# Nanobody swaps against a Bradyrhizobium KOW domain-containing protein

Target, the KOW domain-containing protein: MSGSTQTNPRFPPGSRIQVKPTAGPRLAGKTGRVVGVGYYPKSLRVVLDGSKAPITLHADYVVVIDE

Starting nanobody, numbered sequentially: EVQLVESGGGLVQPGGSLRLSCAASGFTIDDHYFIHWVRRAPGKGEELVARIIPRFGYTYYADSVKGRFTISADISKNTAYLQMNSLRVEDTAVYYCARSLPFDIDDPSISNLDHWGQGTLVTVSS

This is the structural model for those sequences.
């Protein structure tokens, strides 16, 4: 398996995002920014506003809010 | 009325295999839910064993079971499975199937589980 770094062109690092309602009540509506991709295909590492630690979410659970 | 019903537990010798089933009703397992296997050993707390996100096919395994256990899902049967190979005495526990809405894929905690099955007993003994 390749060790190359991947990016998601829809969600480059620094992208402002909002979590969709499908991610459940704990996360829905929260905003943050993308800091990279996760280990799983199409997953993103994001830092939510008010948090210092990144989390991993599937890209289908977020939308870009600053295009 | 969300329900999760585990089956397939039993008595097995060390080195043996079992396959657990988790039949879900009241929701569709590929509808953004995470499905988890959690076990409680006698005198011990709860341990996340494995997790699957059926919609995306992502899986997670506790270090204690990697390479021996395989979680899977059959969307058409609305059922998740835990294939347990190379069983050890330390795997003896009640195994629970549980559900959650999405959260951090990499978080091994069980604090977000909203529905639990009744459990199925697995005993690994000579």
């Amino acid at each position: 398996m390749s060790g190359s770094t991947q990016t998601n062109p829809r969600f480059p690092p620094g992208s402002r995002i909002q979590v969709k309602p499908t991610a459940g009540p704990r996360l829905a509506g929260k905003t943050g920014r993308v800091v990279g991709v996760g280990y799983y295909p199409k997953s993103l590492r994001v830092v939510l506003d008010g948090s210092k630690a990144p989390i991993t979410l599937h890209a289908d659970y977020v939308v870009v809010i600053d295009e | 009325e969300v329900q999760l019903v585990e089956s397939g537990g039993g008595l097995v010798q060390p080195g043996g295999s079992l396959r657990l089933s988790c039949a879900a009703s009241g929701f569709t397992i590929d509808d953004h839910y995470f499905i988890h296997w959690v076990r409680r050993a006698p005198g011990k707390g709860e341990e996340l064993v494995a997790r699957i996100i059926p919609r995306f096919g992502y899986t997670y395994y506790a270090d204690s079971v990697k390479g021996r256990f395989t979680i899977s899902a059959d969307i058409s049967k609305n059922t998740a499975y835990l294939q347990m190979n190379s069983l050890r005495v330390e795997d003896t526990a009640v195994y629970y199937c549980a559900r959650s809405l999405p959260f951090d894929i990499d978080d091994p905690s069980i604090s977000n589980l909203d529905h639990w099955g009744q459990g199925t007993l697995v005993t690994v003994s000579s």

All structures and outcomes here came from comparing computed predictions, and none was measured.

## Round 1: D104H

With D104H in place, the design was predicted to bind less well than its parent, the starting nanobody. Neither aspartate nor histidine at this CDR3 position gave a reliable binding pose, so contacts could not explain the decline. The swap was dropped.

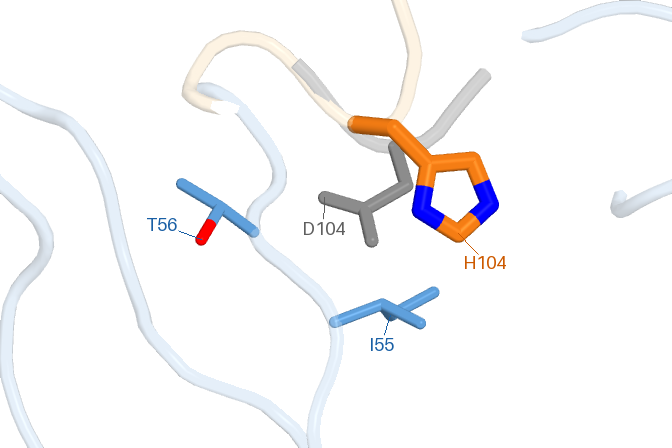
D104H, with the old side chain in gray, the new one in orange, and target Ile55 and Thr56 in blue. Only one of the repeated predictions is pictured each time, with dashes for its possible hydrogen bonds; the text follows the consensus of the predictions, so the two can differ.

## Round 2: T59N/D104P

Introducing T59N in CDR2 and D104P in CDR3 brought a decline in predicted binding. Proline restricts a loop's backbone, but neither design could be placed reliably on the target, and neither swap could be blamed alone. The parent stayed.

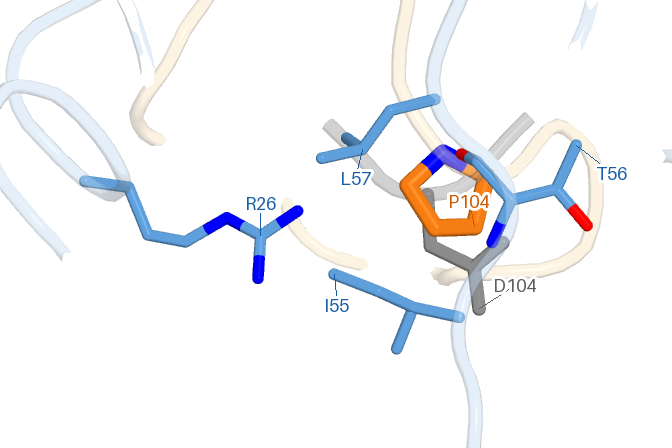
D104P with target Arg26, Ile55, Thr56 and Leu57.

## Round 3: L101Y

The binder was altered by L101Y, and its modelled grip tightened. A credible pose emerged, with Tyr101 of CDR3 resting against target Gly24 and Pro25. A flat aromatic ring may suit this glycine-proline loop better than branched leucine does. This design became the parent.

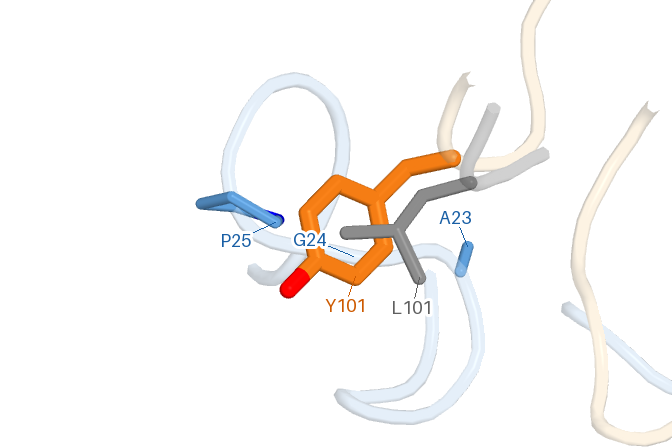
L101Y with target Ala23, Gly24 and Pro25.

## Round 4: D104V/N112Q

Once D104V/N112Q went into CDR3, the parent was predicted to be by far the better binder. Its Asp104 had touched target Ile55 and hydrogen-bonded to the Thr56 backbone, while its Asn112 lay against target Arg26 and hydrogen-bonded to it.

The variant lacked a dependable pose and was discarded. Valine's side chain cannot hydrogen-bond and glutamine moves the amide outward, so either swap could have contributed.

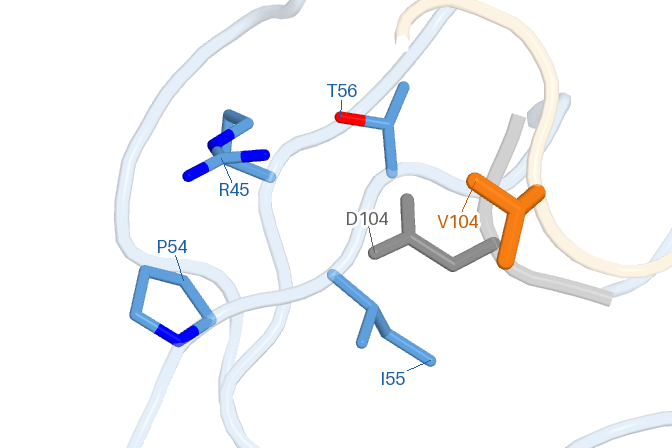
D104V with target Arg45, Pro54, Ile55 and Thr56.

## Round 5: F56Y/S111T

Introducing F56Y/S111T produced a steep fall in predicted binding. In the parent, Phe56 of CDR2 nestled against target His58 and Tyr61, while Ser111 of CDR3 made no lasting contact. The variant's placement was uncertain. An added hydroxyl might fit poorly among those rings, but an effect of threonine on loop shape was also possible. Neither swap was kept.

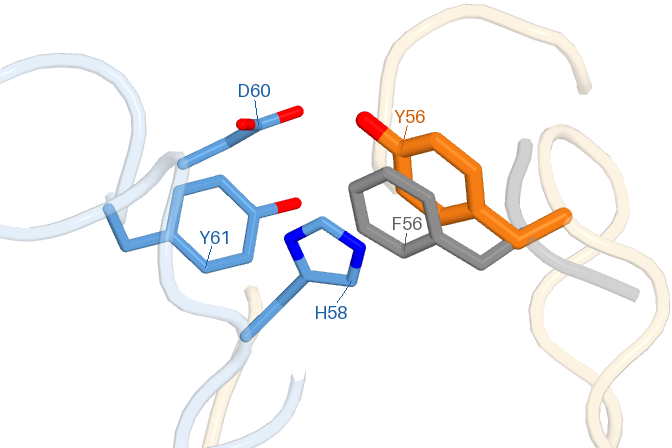
F56Y laid onto the parent's pose, with target His58, Asp60 and Tyr61.

## Round 6: D106E

D106E lengthened a CDR3 side chain, and the predicted hold strengthened. Asp106 had formed a salt bridge with target Arg45 and a hydrogen bond to Thr56. Glu106 kept both, hydrogen-bonded to the backbone of target Tyr39, and lay against Tyr39, Tyr40 and Thr56. Binder Asp104 also gained a salt bridge to target Arg45. The extra methylene apparently added reach without sacrificing charge, and the swap was carried forward.

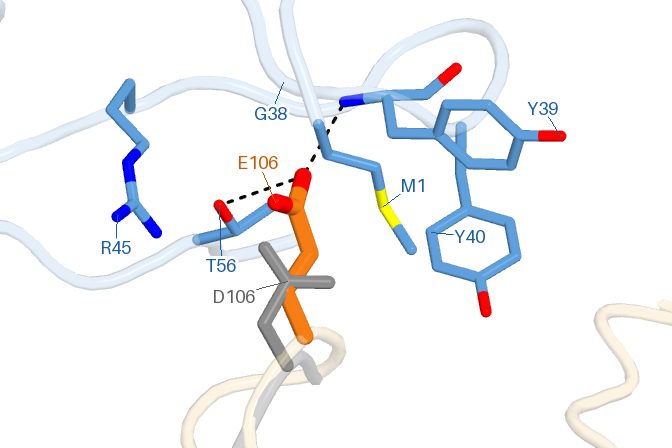
D106E with target Tyr39, Tyr40, Arg45 and Thr56.

## Round 7: Y58A

With Y58A, the design fell far behind the parent in computed binding. Tyr58 of CDR2 had contacted target Tyr40, Pro41 and His58, hydrogen-bonding to the Pro41 backbone and to His58. Alanine offers neither ring nor hydroxyl, which probably explained why no trustworthy pose remained. Tyr58 stayed.

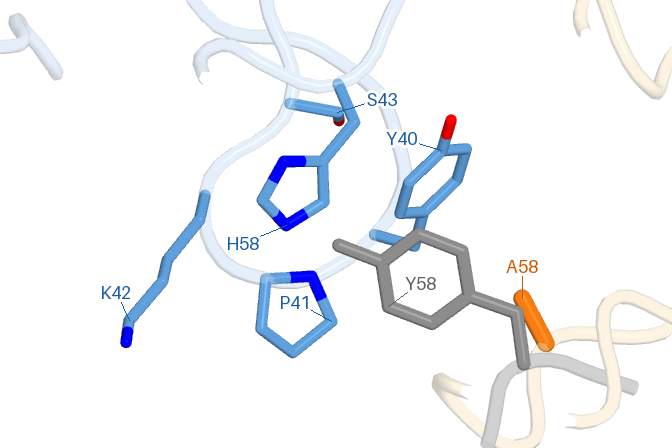
Y58A with target Tyr40, Pro41 and His58.

## Round 8: F56Y/D104V

Combining F56Y and D104V gave a large decline in predicted binding, and the pose became unreliable. Valine could not reproduce Asp104's salt bridge to target Arg45, and tyrosine altered the ring that had met target His58 and Tyr61. Neither swap had been tried alone, so their shares of the loss were unresolved. Both were dropped.

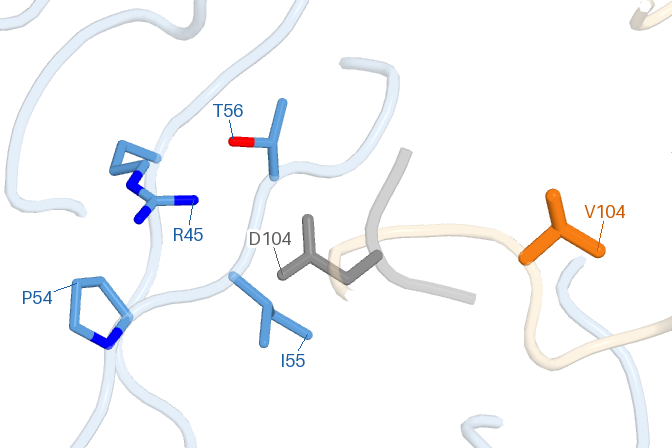
D104V laid onto the parent's pose, with target Arg45, Ile55 and Thr56.

## Round 9: F56N

The binder was changed by F56N, and its modelled grip loosened sharply. A small polar amide replaced the ring beside target His58 and Tyr61, and no convincing pose survived. This single swap suggested that the patch needed a broad, nonpolar partner. Phe56 was retained.

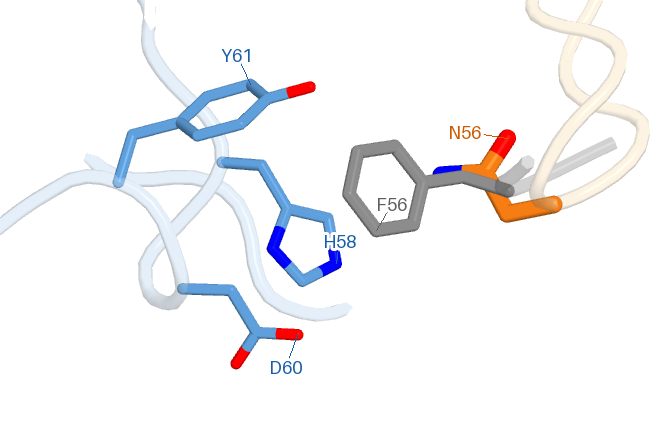
F56N laid onto the parent's pose, with target His58, Asp60 and Tyr61.

## Round 10: Y101V

After Y101V, the parent remained the better predicted binder. Tyr101 had covered target Gly24 and Pro25, whereas Val101 found no consistent contact. Like the original leucine, valine seemed a poor substitute for a flat ring here, and it was set aside.

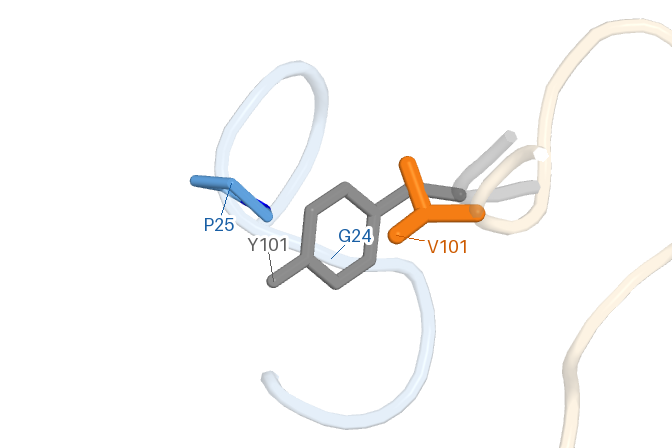
Y101V with target Gly24 and Pro25.

## Round 11: I105L

Introducing I105L in CDR3 improved predicted binding. Both isomers touched target Tyr40, Thr56 and Leu57 and made a backbone-to-backbone hydrogen bond with Thr56. Binder Glu106 even lost its contact with target Tyr40 and its salt bridge to Arg45. The contacts therefore did not explain the gain, though leucine's shape may have fitted the strand better. Leu105 joined the parent.

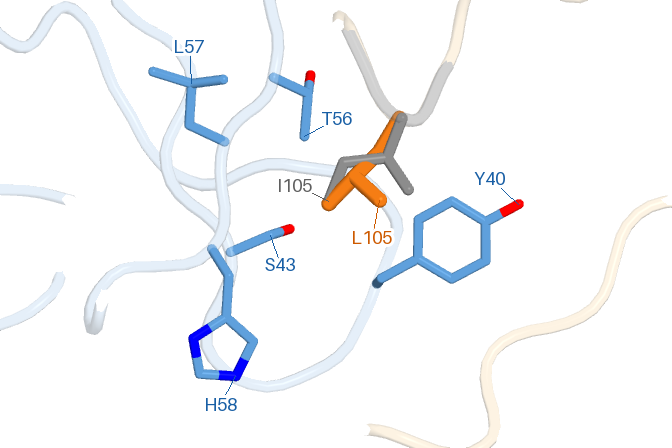
I105L with target Tyr40, Thr56, Leu57 and His58.

## Round 12: I53F/P102W

I53F/P102W altered CDR2 and CDR3, and the computed grip tightened. Pro102 had touched target Ala23 and Tyr61. Trp102 kept those contacts, extended to target Leu27 and Leu57, and hydrogen-bonded to the Ala23 backbone. Binder Phe53 only grazed target Tyr61, where Ile53 had made no regular contact.

Nearby, binder His32 traded packing against target Thr22 and Tyr61 for a hydrogen bond to the Thr22 backbone and contact with Ala23. Binder Tyr101 reached target Arg26, while binder Tyr58 stopped packing against target Pro41. The indole's hydrophobic reach was a plausible source of the gain, but the swaps came together. Both were kept.

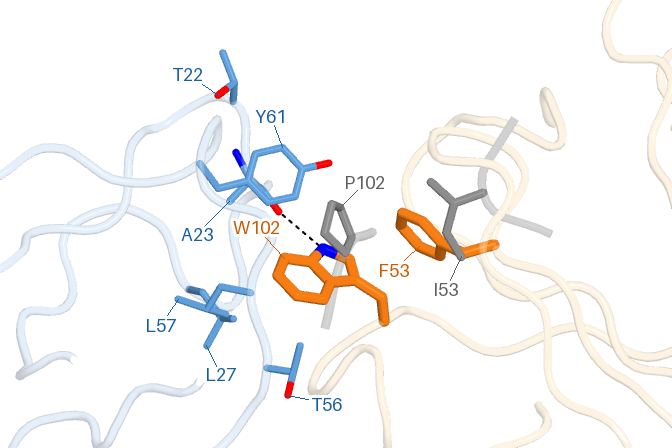
P102W and I53F with target Ala23, Leu27, Leu57 and Tyr61.

## Round 13: F53N

With F53N, the design was predicted to bind far less well than the parent. Asn53 lost the faint contact with target Tyr61. Binder Trp102 also lost its packing and hydrogen bond with target Ala23, and binder Phe103 left target Arg26. Phe53 was retained, and may have mattered mainly by bracing CDR3.

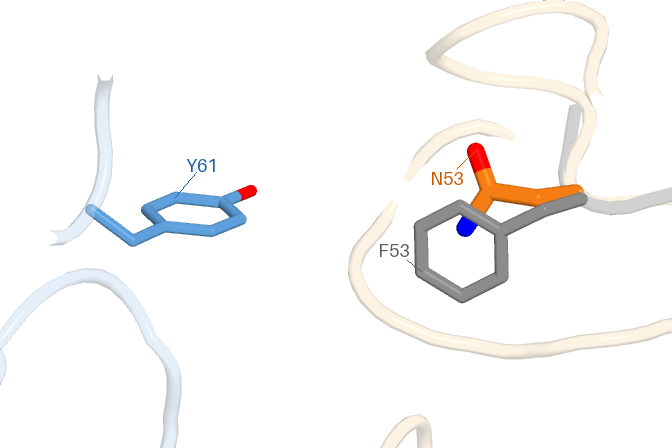
F53N with target Tyr61.

## Round 14: F103Y/P108V

Introducing F103Y/P108V in CDR3 yielded better predicted binding. Tyr103 lay against target Arg26, Leu27 and Ile55, just as phenylalanine had, and neither Pro108 nor Val108 engaged the target steadily. Binder Arg51 gained a hydrogen bond to target Tyr40, perhaps through a small shift in pose. Neither swap could be credited alone, and both went forward.

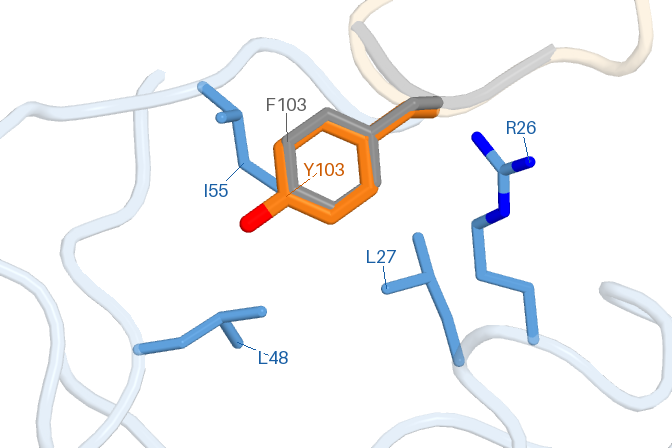
F103Y with target Arg26, Leu27, Leu48 and Ile55.

## Round 15: Y58M

The binder was altered by Y58M, and its predicted hold weakened. Methionine preserved contact with target Tyr40 and His58 but lost the hydrogen bond to the Pro41 backbone. Binder Arg51 also lost its bond to target Tyr40. Packing alone seemed to replace only part of tyrosine's role, so the parent stood.

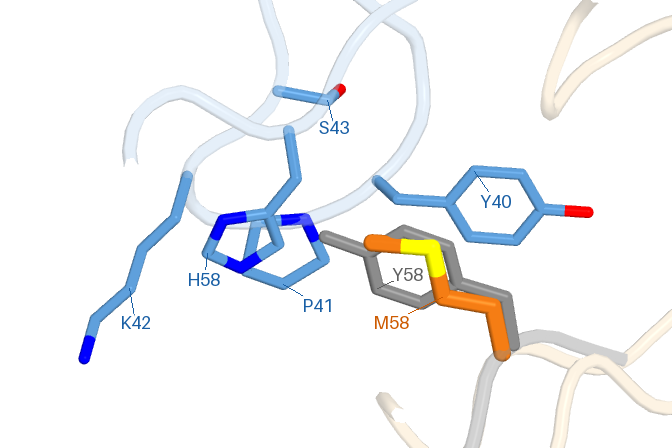
Y58M with target Tyr40, Pro41 and His58.

## Round 16: W102P/E106D

When W102P/E106D restored the starting residues at these positions, the parent stayed ahead in predicted binding. Pro102 touched only target Tyr61, giving up Ala23, Leu27 and Leu57. Asp106 kept the hydrogen bonds but no longer lay against target Tyr39 and Tyr40.

Binder His32 reverted to its earlier contacts and Arg51 lost its hydrogen bond, although Phe53 settled against target Tyr61. Both smaller side chains covered less of the target, a likely reason for the decline. The pair was dropped.

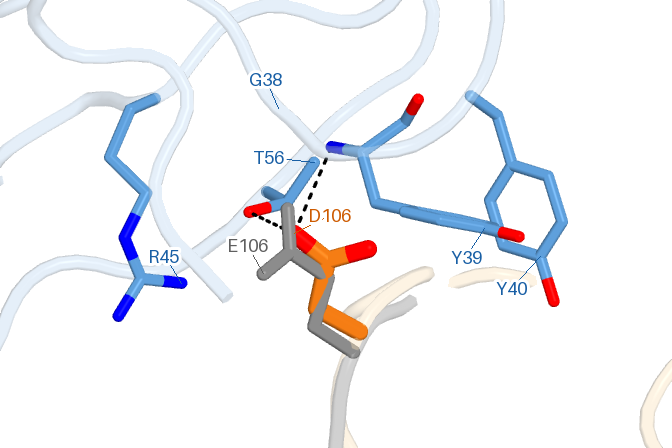
E106D with target Tyr39, Tyr40, Arg45 and Thr56.

## Round 17: Y101W

Introducing Y101W lowered computed binding. Tryptophan still met target Arg26, but binder Tyr103 lost its own contact there. Binder His32 gave up its bond to the target Thr22 backbone and touched Gly24. The larger ring may have crowded its neighbours, and Tyr101 stayed.

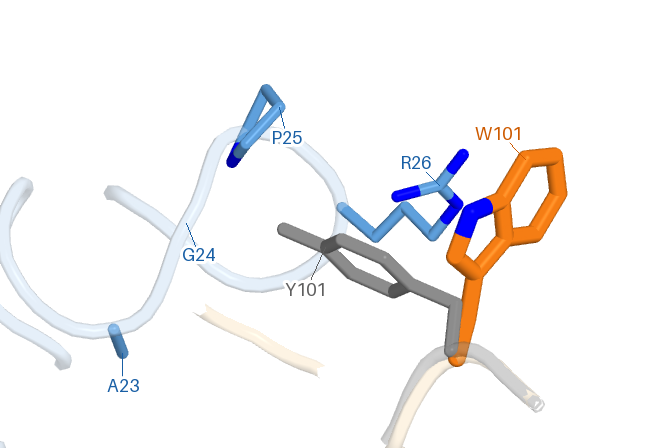
Y101W with target Ala23, Gly24, Pro25 and Arg26.

## Round 18: D104E

The binder was changed by D104E, and its modelled grip loosened greatly. Glutamate retained the salt bridge to target Arg45, the Ile55 contact and the bond to the Thr56 backbone. Only binder Arg51's bond to target Tyr40 disappeared, which hardly explained so large a fall. The longer chain may have held the same partners under strain. Asp104 was retained.

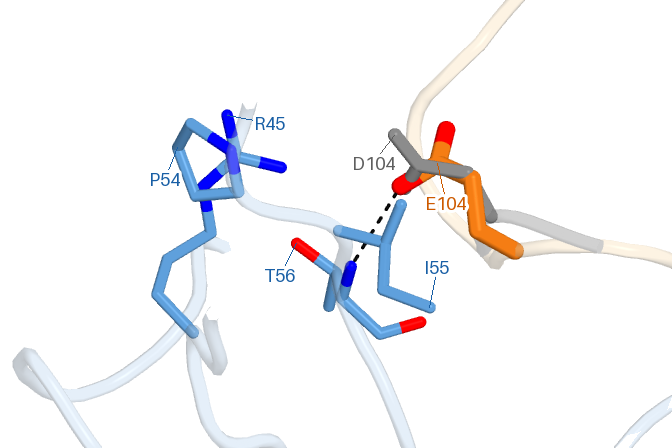
D104E with target Arg45, Pro54, Ile55 and Thr56.

## Round 19: R51Y

With R51Y in CDR2, the design trailed the parent widely in predicted binding. Tyr51 leaned against target Tyr40 instead of hydrogen-bonding to it, and binder Tyr103 lost contact with target Ile55. A rigid ring in place of flexible arginine may have disturbed how CDR3 sat. The swap was discarded.

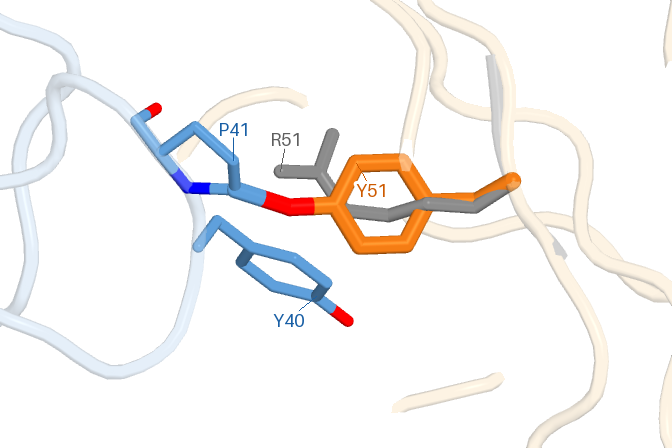
R51Y with target Tyr40 and Pro41, the parent laid onto the variant's pose.

## The final design

The best design came from round 14 and carried I53F/L101Y/P102W/F103Y/I105L/D106E/P108V. It had a confidently modelled interface and was predicted to bind far better than the starting nanobody.

Final sequence: EVQLVESGGGLVQPGGSLRLSCAASGFTIDDHYFIHWVRRAPGKGEELVARIFPRFGYTYYADSVKGRFTISADISKNTAYLQMNSLRVEDTAVYYCARSYWYDLEDVSISNLDHWGQGTLVTVSS

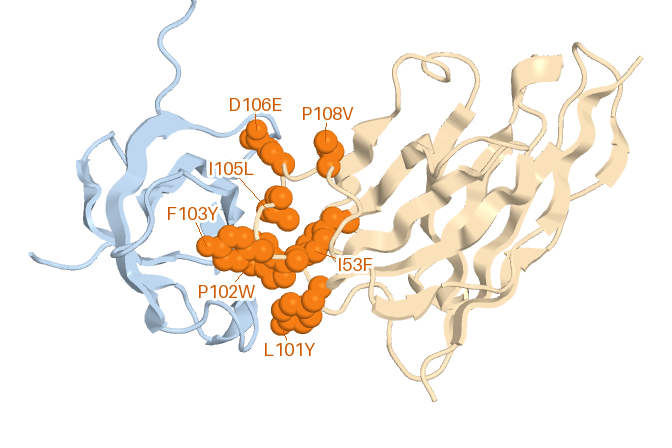
The final complex, with the target in pale blue, the binder in pale orange, and side chains that differ from the start as orange spheres.

## What the predictions favored

The predictions favored a CDR3 with an aromatic stretch followed by an acid-leucine-acid run. Binder Tyr101 and Tyr103 met target Arg26, while Trp102 spanned target Ala23, Leu27, Leu57 and Tyr61. Short Asp104 paired with target Arg45, Leu105 lay along the target strand at Thr56, and longer Glu106 reached target Tyr39 and Tyr40. The preferred acid length thus depended on position.

In CDR2, they favored Phe56 against target His58 and Tyr61, Tyr58 for both packing and hydrogen bonding, Arg51 as a polar partner for target Tyr40, and Phe53 as a probable brace. Binder His32 and Thr59 added hydrogen bonds, though neither was varied alone.

On the binder, the predictions argued against asparagine at 53 or 56, alanine or methionine at 58, tyrosine at 51, and aliphatic residues or tryptophan at 101. Every design that replaced Asp104 was predicted to bind less well, even when the charge was preserved.